Designing a helical minibinder against an ABC transporter ATP-binding protein

The target is an ABC transporter ATP-binding protein from the Terrabacteria group, possibly a single domain of it: MNIRQLSKSYGDQEVFHSFNYDFQDRSLYWIKGKNGCGKTTLLRILAGLEPYQGSVDEIKHKTMVFQEDRLVMNLTVFTNLWMVMDEPKEKAKNKIKKELKKLGLEDWMDQPVATLSGGMRRRIAIIRAFLIPYDLVLLDEPLKGFDSETKEMVYQYLLEKCHGSLTLWVNHEELDFPEDSLCLDLSSDLRLQ

The starting design is a 63-residue minibinder: NKEELRKRLKELDKEFEKAKEEFHELIKETKDDEKKEALRRYFRIEFELFFDMMRELDELLKQ

Co-folded model of the target and the binder:
């Protein structure tokens, strides 16, 4: 995925100016930089949620995990997950049950989302993001707010799901990323070329 | 009122399930891969509309 001459401003605040970058296919990128430097803005642009100047190679199938979970609280865990799936109900139930088990939620499929804790809701939103087809994965602080045990479980889940896909992972802290992972530091010299 | 909003949310959930069933019957009957992909794109728009409507009702129920 190639970015050419990317420019983005909010009023007089310039976030990107003539930004160019070439992402290697099927690679995990740790996106780092100071808060407010444009990490979330870059992910939102690549998700098609923000207007910009310049060009970005189009990727048809992309998924994202942002800080908000966007669940329908008065519907069940099953319905929130099945909404994004193309499978018939019984096939979807089997797949959803397998994914819920991986994140310690197997007994919650038929419960309204409103009855779940915030940490459980975030895990449901993460599962939902990976029930659609994807070639590009966009992760904005996906581990923020989890306790140590849950964070490790979710981290391993995300590594499994992102394997073989181009992944841009915004994380304030450095994680023990795979050795073949890459880093993009959004310094002002790079963003404001 | 909230009771009317809950009733409408349940109705949309049932309509959503019915729309999913119709989609799967059409996909099963369709042999051409290009036509299948066109059906997936069309129904994805419909499913997104169901999701948006159910989210709006859910937000109103929080008030």

The site centers on the target's residues 70 to 89. A loop from Arg70 to Leu75 leads into a helix carrying Thr79, Trp82 and Met83, followed by a loop from Met85 to Pro88 and then Lys89. The binder meets this surface with two helices. Its first runs past the target's Leu75, Trp82 and Met83 toward Asp86, while its second lies against Val72, Met73, Asn74 and Met83. Residues numbered 70 or above always belong to the target.

Nothing here has been measured: every structure and every effect is a computed prediction. Each trial mutates the best design so far, the incumbent, and is compared with it.

1. Leu9Phe, Asp58Asn and Leu61Ile together are predicted to be damaging. In the incumbent, Leu9 rests against the target's Asn74 and Leu75, and Leu61 against Asn74. Asp58 lies against Val72 and Met73 and hydrogen-bonds to the backbone of Met73 and Asn74, as well as to the Asn74 side chain. The variant cannot be placed reliably on the target. All three mutations surround the same loop, and the blame cannot be assigned to any one of them. The starting design stays.

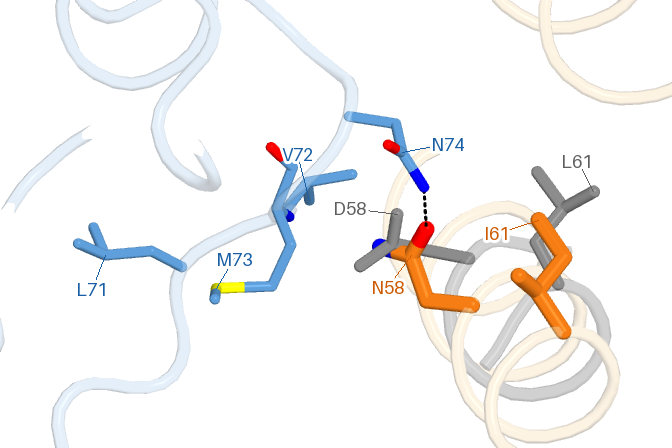
Asp58Asn and Leu61Ile beside the target's Val72, Met73 and Asn74, with old side chains in gray, new ones in orange and target residues in blue. Dashes in these pictures mark polar contacts in a single prediction; some don't hold up in repeat predictions, and the text doesn't count them.

2. Asp13Lys, on the first helix, is also predicted to be damaging. Asp13 sits against the target's Leu75, whereas the lysine variant has no dependable binding pose. A longer side chain of opposite charge may fit poorly here, but the contacts do not reveal the cause. Asp13 is retained.

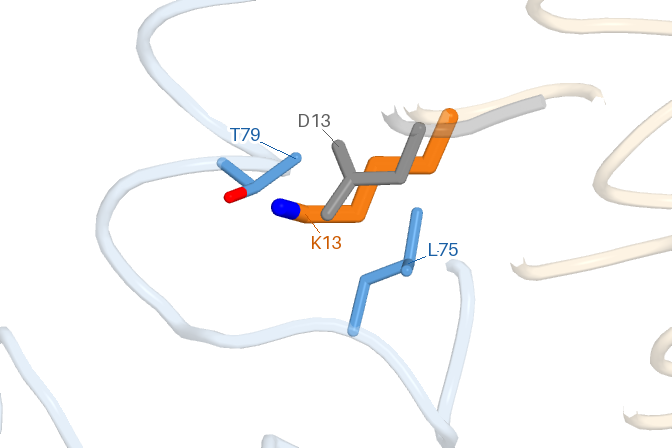
Asp13Lys near the target's Leu75 and Thr79.

3. For Arg55Leu, on the second helix, the predicted effect is advantageous. Arg55 holds a positive charge close to the target's Arg70. Leucine instead makes nonpolar contact with Arg70 and Val72, and the binder's Met54 now reaches Val72 too. The gain probably comes from replacing charge repulsion with hydrophobic packing. This design becomes the incumbent.

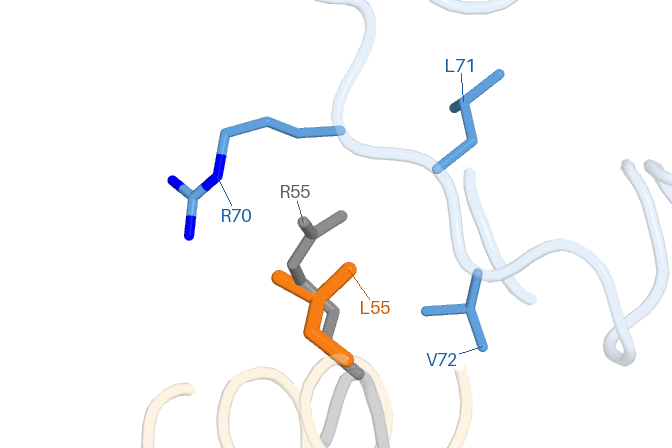
Arg55Leu beside the target's Arg70, Leu71 and Val72.

4. Asp58Ser is predicted to be damaging. Serine still touches the target's Val72 and bonds to the Met73 backbone, but it gives up the packing against Met73 and the hydrogen bonds to Asn74. Elsewhere, the binder's Leu9, Phe16 and Leu55 lose touch with Leu75, Trp82 and Val72 respectively. New contacts from Phe51 to Arg128 and from Lys62 to Met73 do not compensate. A short hydroxyl side chain seems unable to engage the loop as a branching carboxylate does, and Asp58 stays.

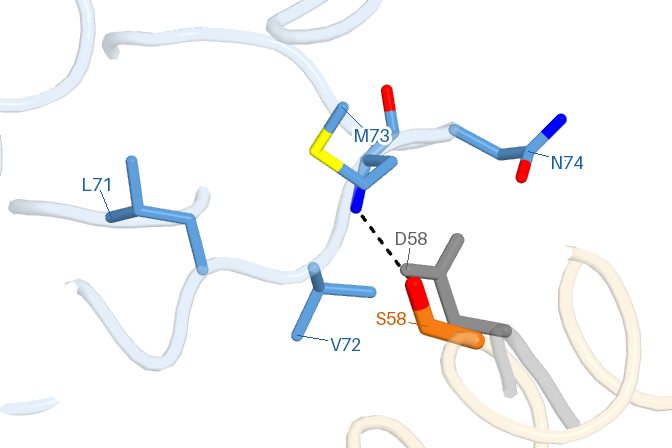
Asp58Ser against the target's loop from Leu71 to Asn74.

5. Lys62Arg, near the binder's C-terminus, is predicted to be tolerated, with essentially no change. Lysine only grazes the target's Met73, while arginine settles against it. Meanwhile, the binder's Leu55 slips off Val72. The new contact may be too peripheral to matter, or the two changes may cancel. The mutation is not carried forward.

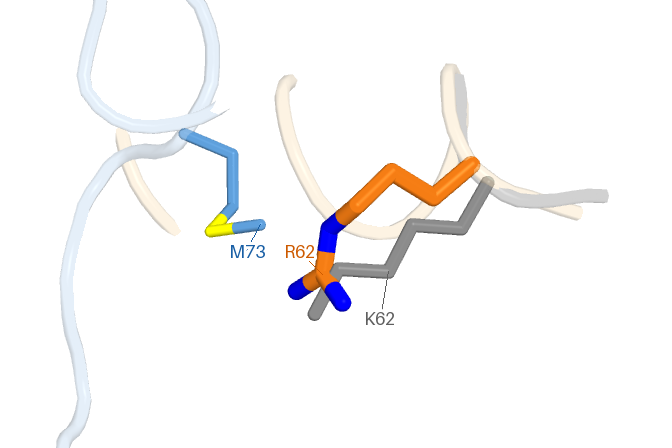
Lys62Arg next to the target's Met73.

6. With Phe16Lys, the prediction is a damaging change. In the incumbent, the phenyl ring lies against the target's Trp82 and Met83. Lysine just brushes Trp82 and leaves Met83 altogether. A salt bridge appears between the binder's Glu37 and the target's Lys60, but does not make up the loss. The Trp82 and Met83 surface likely suits a broad nonpolar partner better than a flexible, charged one. Phe16 is kept.

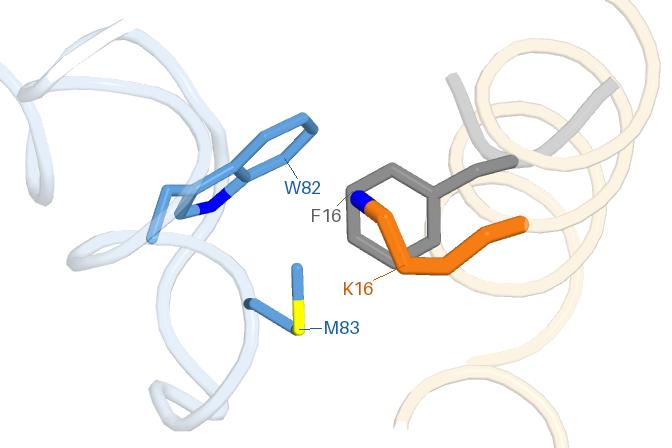
Phe16Lys facing the target's Trp82 and Met83.

7. His24Phe is predicted to be advantageous. Histidine hydrogen-bonds to the backbone of the target's Asp86 and Glu87 and rests on Glu87 and Pro88. Phenylalanine cannot form those bonds, but spreads across Asp86, Glu87 and Pro88. Aromatic rings often sit well on proline, and covering this loop is apparently worth more than bonding to it, perhaps because water can satisfy the exposed backbone just as well. Phe24 joins Leu55 in the incumbent.

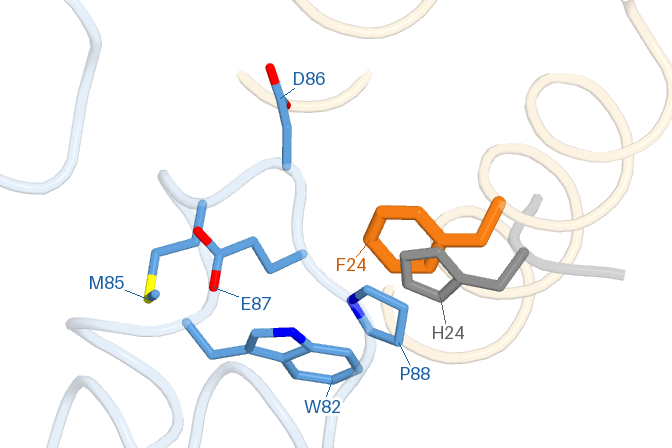
His24Phe over the target's Asp86, Glu87 and Pro88.

8. Met54Tyr, in the middle of the interface, is predicted to be damaging. Tyrosine touches the same target residues as methionine: Val72, Leu75 and Met83. However, the binder's Leu9 and Asp13 both lose contact with Leu75. One reading is that the hydroxyl-tipped ring is awkward to accommodate in this nonpolar patch and nudges the first helix away. The incumbent is unchanged.

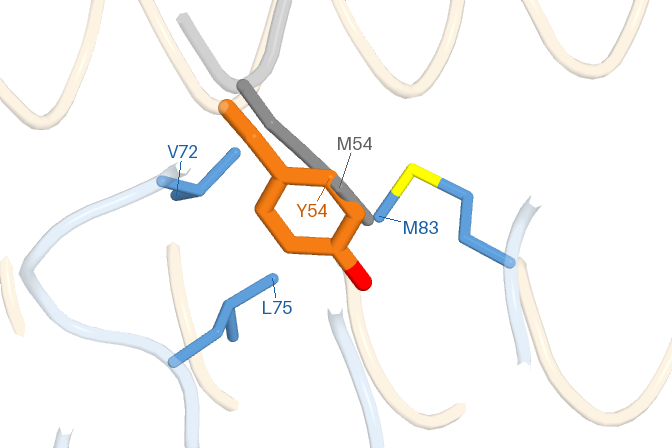
Met54Tyr among the target's Val72, Leu75 and Met83.

9. Asp58Phe is predicted to be severely damaging. Aspartate hydrogen-bonds to the target's Met73 and Asn74, and with phenylalanine no convincing complex emerges. The ring offers nothing to the loop's polar groups and is probably too bulky for the space as well. The mutation is discarded.

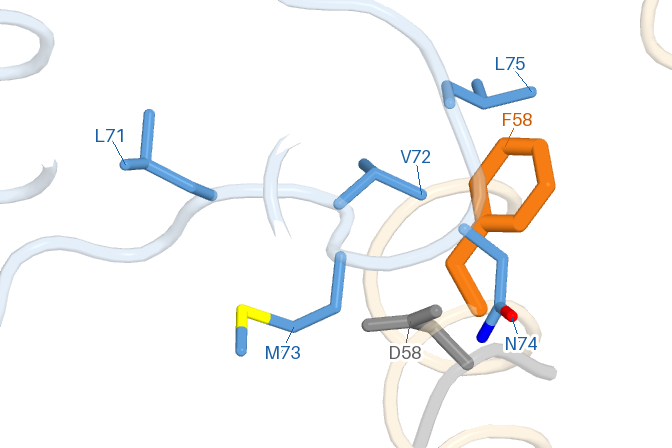
Asp58Phe, with the variant laid onto the earlier design's pose, beside the target's loop from Leu71 to Leu75.

10. For Met54Lys, too, the predicted effect is severely damaging. Lysine's aliphatic stem still reaches the target's Val72, Leu75 and Met83, while the binder's Lys20 comes off Met83 and Phe51 comes off Val72. The likely cost is a charged group confined among hydrophobic side chains, a harsher version of the problem with tyrosine's hydroxyl. Touching the same residues clearly does not make two side chains equivalent. Lysine is rejected.

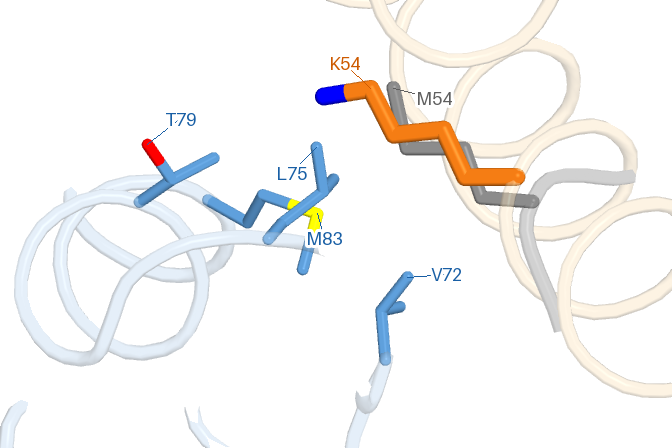
Met54Lys among the target's Val72, Leu75, Thr79 and Met83.

11. Asp58Ile is predicted to be very damaging. Aspartate's hydrogen bonds to the target's Met73 and Asn74 are impossible for isoleucine, and the variant's position on the target becomes uncertain. Since isoleucine is smaller than phenylalanine, bulk alone is an unlikely explanation. Serine, which preserves part of the bonding, does less harm than either, suggesting that hydrogen bonding is the main requirement here. Asp58 remains.

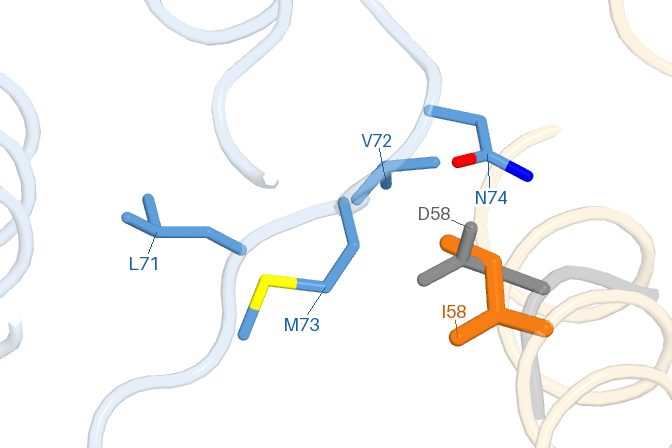
Asp58Ile beside the target's Val72, Met73 and Asn74.

12. The prediction for Asp52Pro is that it is damaging. In the incumbent, Asp52 forms a salt bridge with the target's Arg70, whereas proline makes no lasting contact. The rest of the binder shifts: Leu9 gains Val72 and Phe47 gains Met83, but Lys20 loses Met83 and Met54 loses Leu75. Proline also lacks the backbone NH that a helix needs, so the lost charge pair and a distorted helix could both contribute. Asp52 is retained.

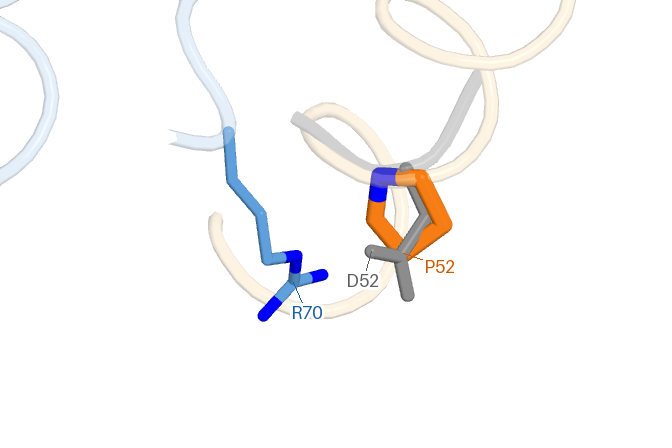
Asp52Pro near the target's Arg70.

13. Met54Phe is predicted to be advantageous. Like methionine, phenylalanine sits against the target's Val72, Leu75 and Met83, and the only contact lost is between the binder's Leu55 and Arg70. The contacts alone do not explain the gain. Plausibly, a rigid, wholly nonpolar ring fills the patch better than methionine, without the polar tip of tyrosine or the charge of lysine. Phe54 enters the incumbent.

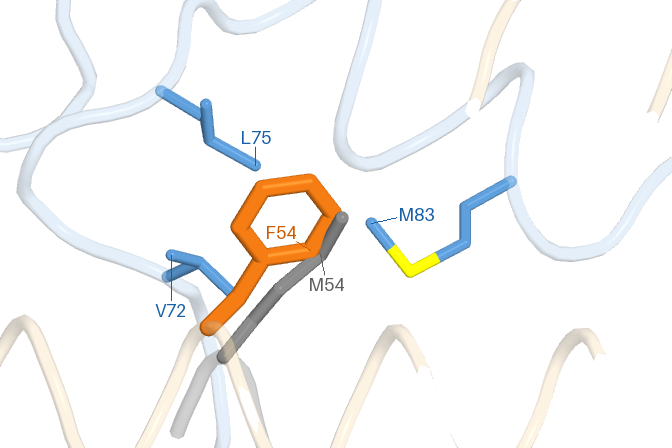
Met54Phe among the target's Val72, Leu75 and Met83.

14. Arg6Phe, Phe23Tyr and Phe47Gln, made together, are predicted to be advantageous. Neither Arg6 nor Phe47 has a consistent partner on the target, but Phe6 lies against Asn74 and Gln47 hydrogen-bonds to the Met83 backbone. Tyr23 keeps phenylalanine's contact with Asp86 and adds a hydrogen bond to it. The binder's Arg40 also gains a salt bridge with Asp86, although Lys20 no longer packs against Met83, nor Phe51 against Arg70. Each mutation adds a plausible interaction, but their contributions cannot be separated. All three are carried forward.

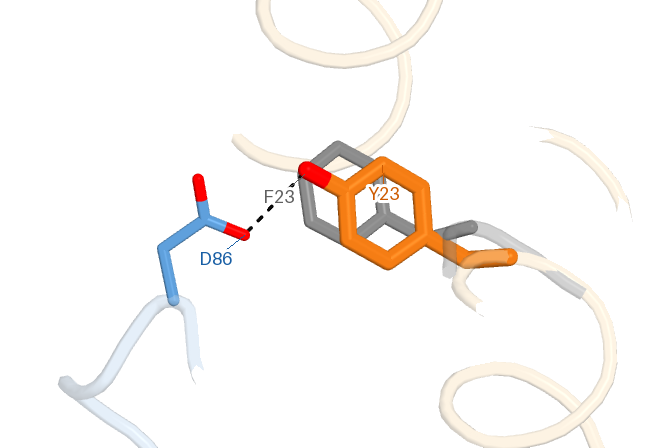
Phe23Tyr beside the target's Asp86.

15. Lys62Met is predicted to be tolerated, leaving the design about where it was. Lysine has no stable target contact in this incumbent. Methionine reaches the target's Met73, and the binder's Leu61 touches Asn74. As with arginine at this position, extra contact at the end of the helix seems to count for little. Lys62 stays.

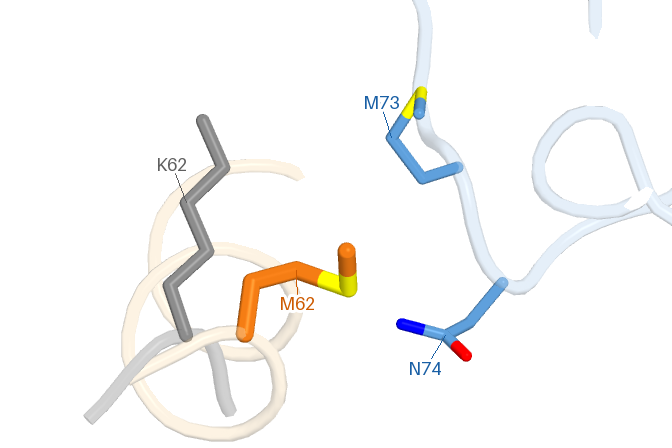
Lys62Met near the target's Met73 and Asn74.

16. Glu59Ser is predicted to be neutral. Neither side chain engages the target in any sustained way, although the binder's Leu61 again picks up Asn74. Position 59 appears to lie outside the interface, despite being next to Asp58. The incumbent stands.

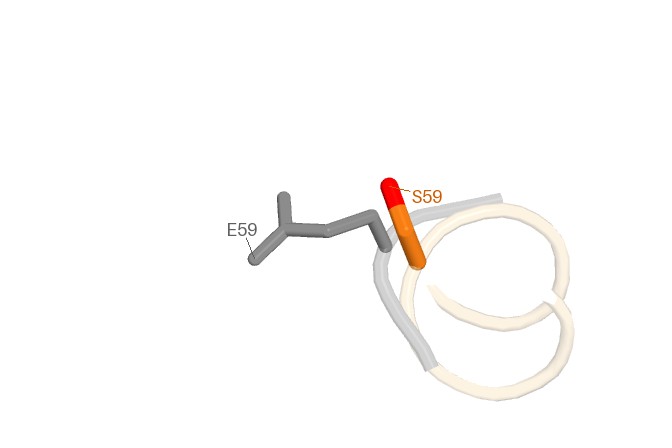
Glu59Ser, with no target residue close enough to be drawn.

The best design overall comes from trial 14 and carries Arg6Phe, Phe23Tyr, His24Phe, Phe47Gln, Met54Phe and Arg55Leu. It is predicted to be far better than the starting design, and its interface is modelled with confidence.

Its sequence is: NKEELFKRLKELDKEFEKAKEEYFELIKETKDDEKKEALRRYFRIEQELFFDMFLELDELLKQ

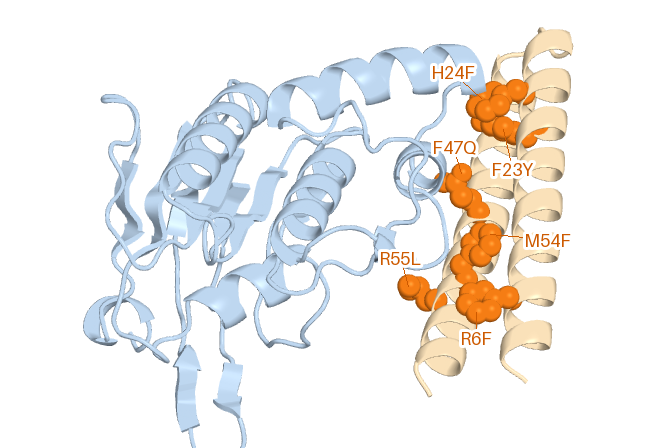
The whole final complex, with the target in pale blue, the binder in pale orange and the side chains that differ from the start as orange spheres.

For this target, the predictions favor a nonpolar center with well-placed polar groups around it. The binder's Phe16, Phe51 and Phe54 cover the target's Val72, Leu75, Trp82 and Met83, with phenylalanine the best residue tried at 54. Aspartate is preferred at 58, where it bonds to the Met73 and Asn74 loop. Leucine suits position 55 beside Val72, and phenylalanine suits position 24 over Pro88. Phe6, Tyr23 and Gln47 are favored as a set. The binder's Lys20 bonds to the target's backbone around Met83, and Glu17 and Arg40 pair with Lys89 and Asp86, though none of these three is tested by mutation.

The predictions argue against lysine at binder positions 13, 16 and 54, a hydroxyl on the ring at 54, arginine at 55 near the target's Arg70, and proline at 52. They weigh especially heavily against a charge at 54 or a hydrophobic residue at 58. The mutations tried at 59 and 62 make little predicted difference.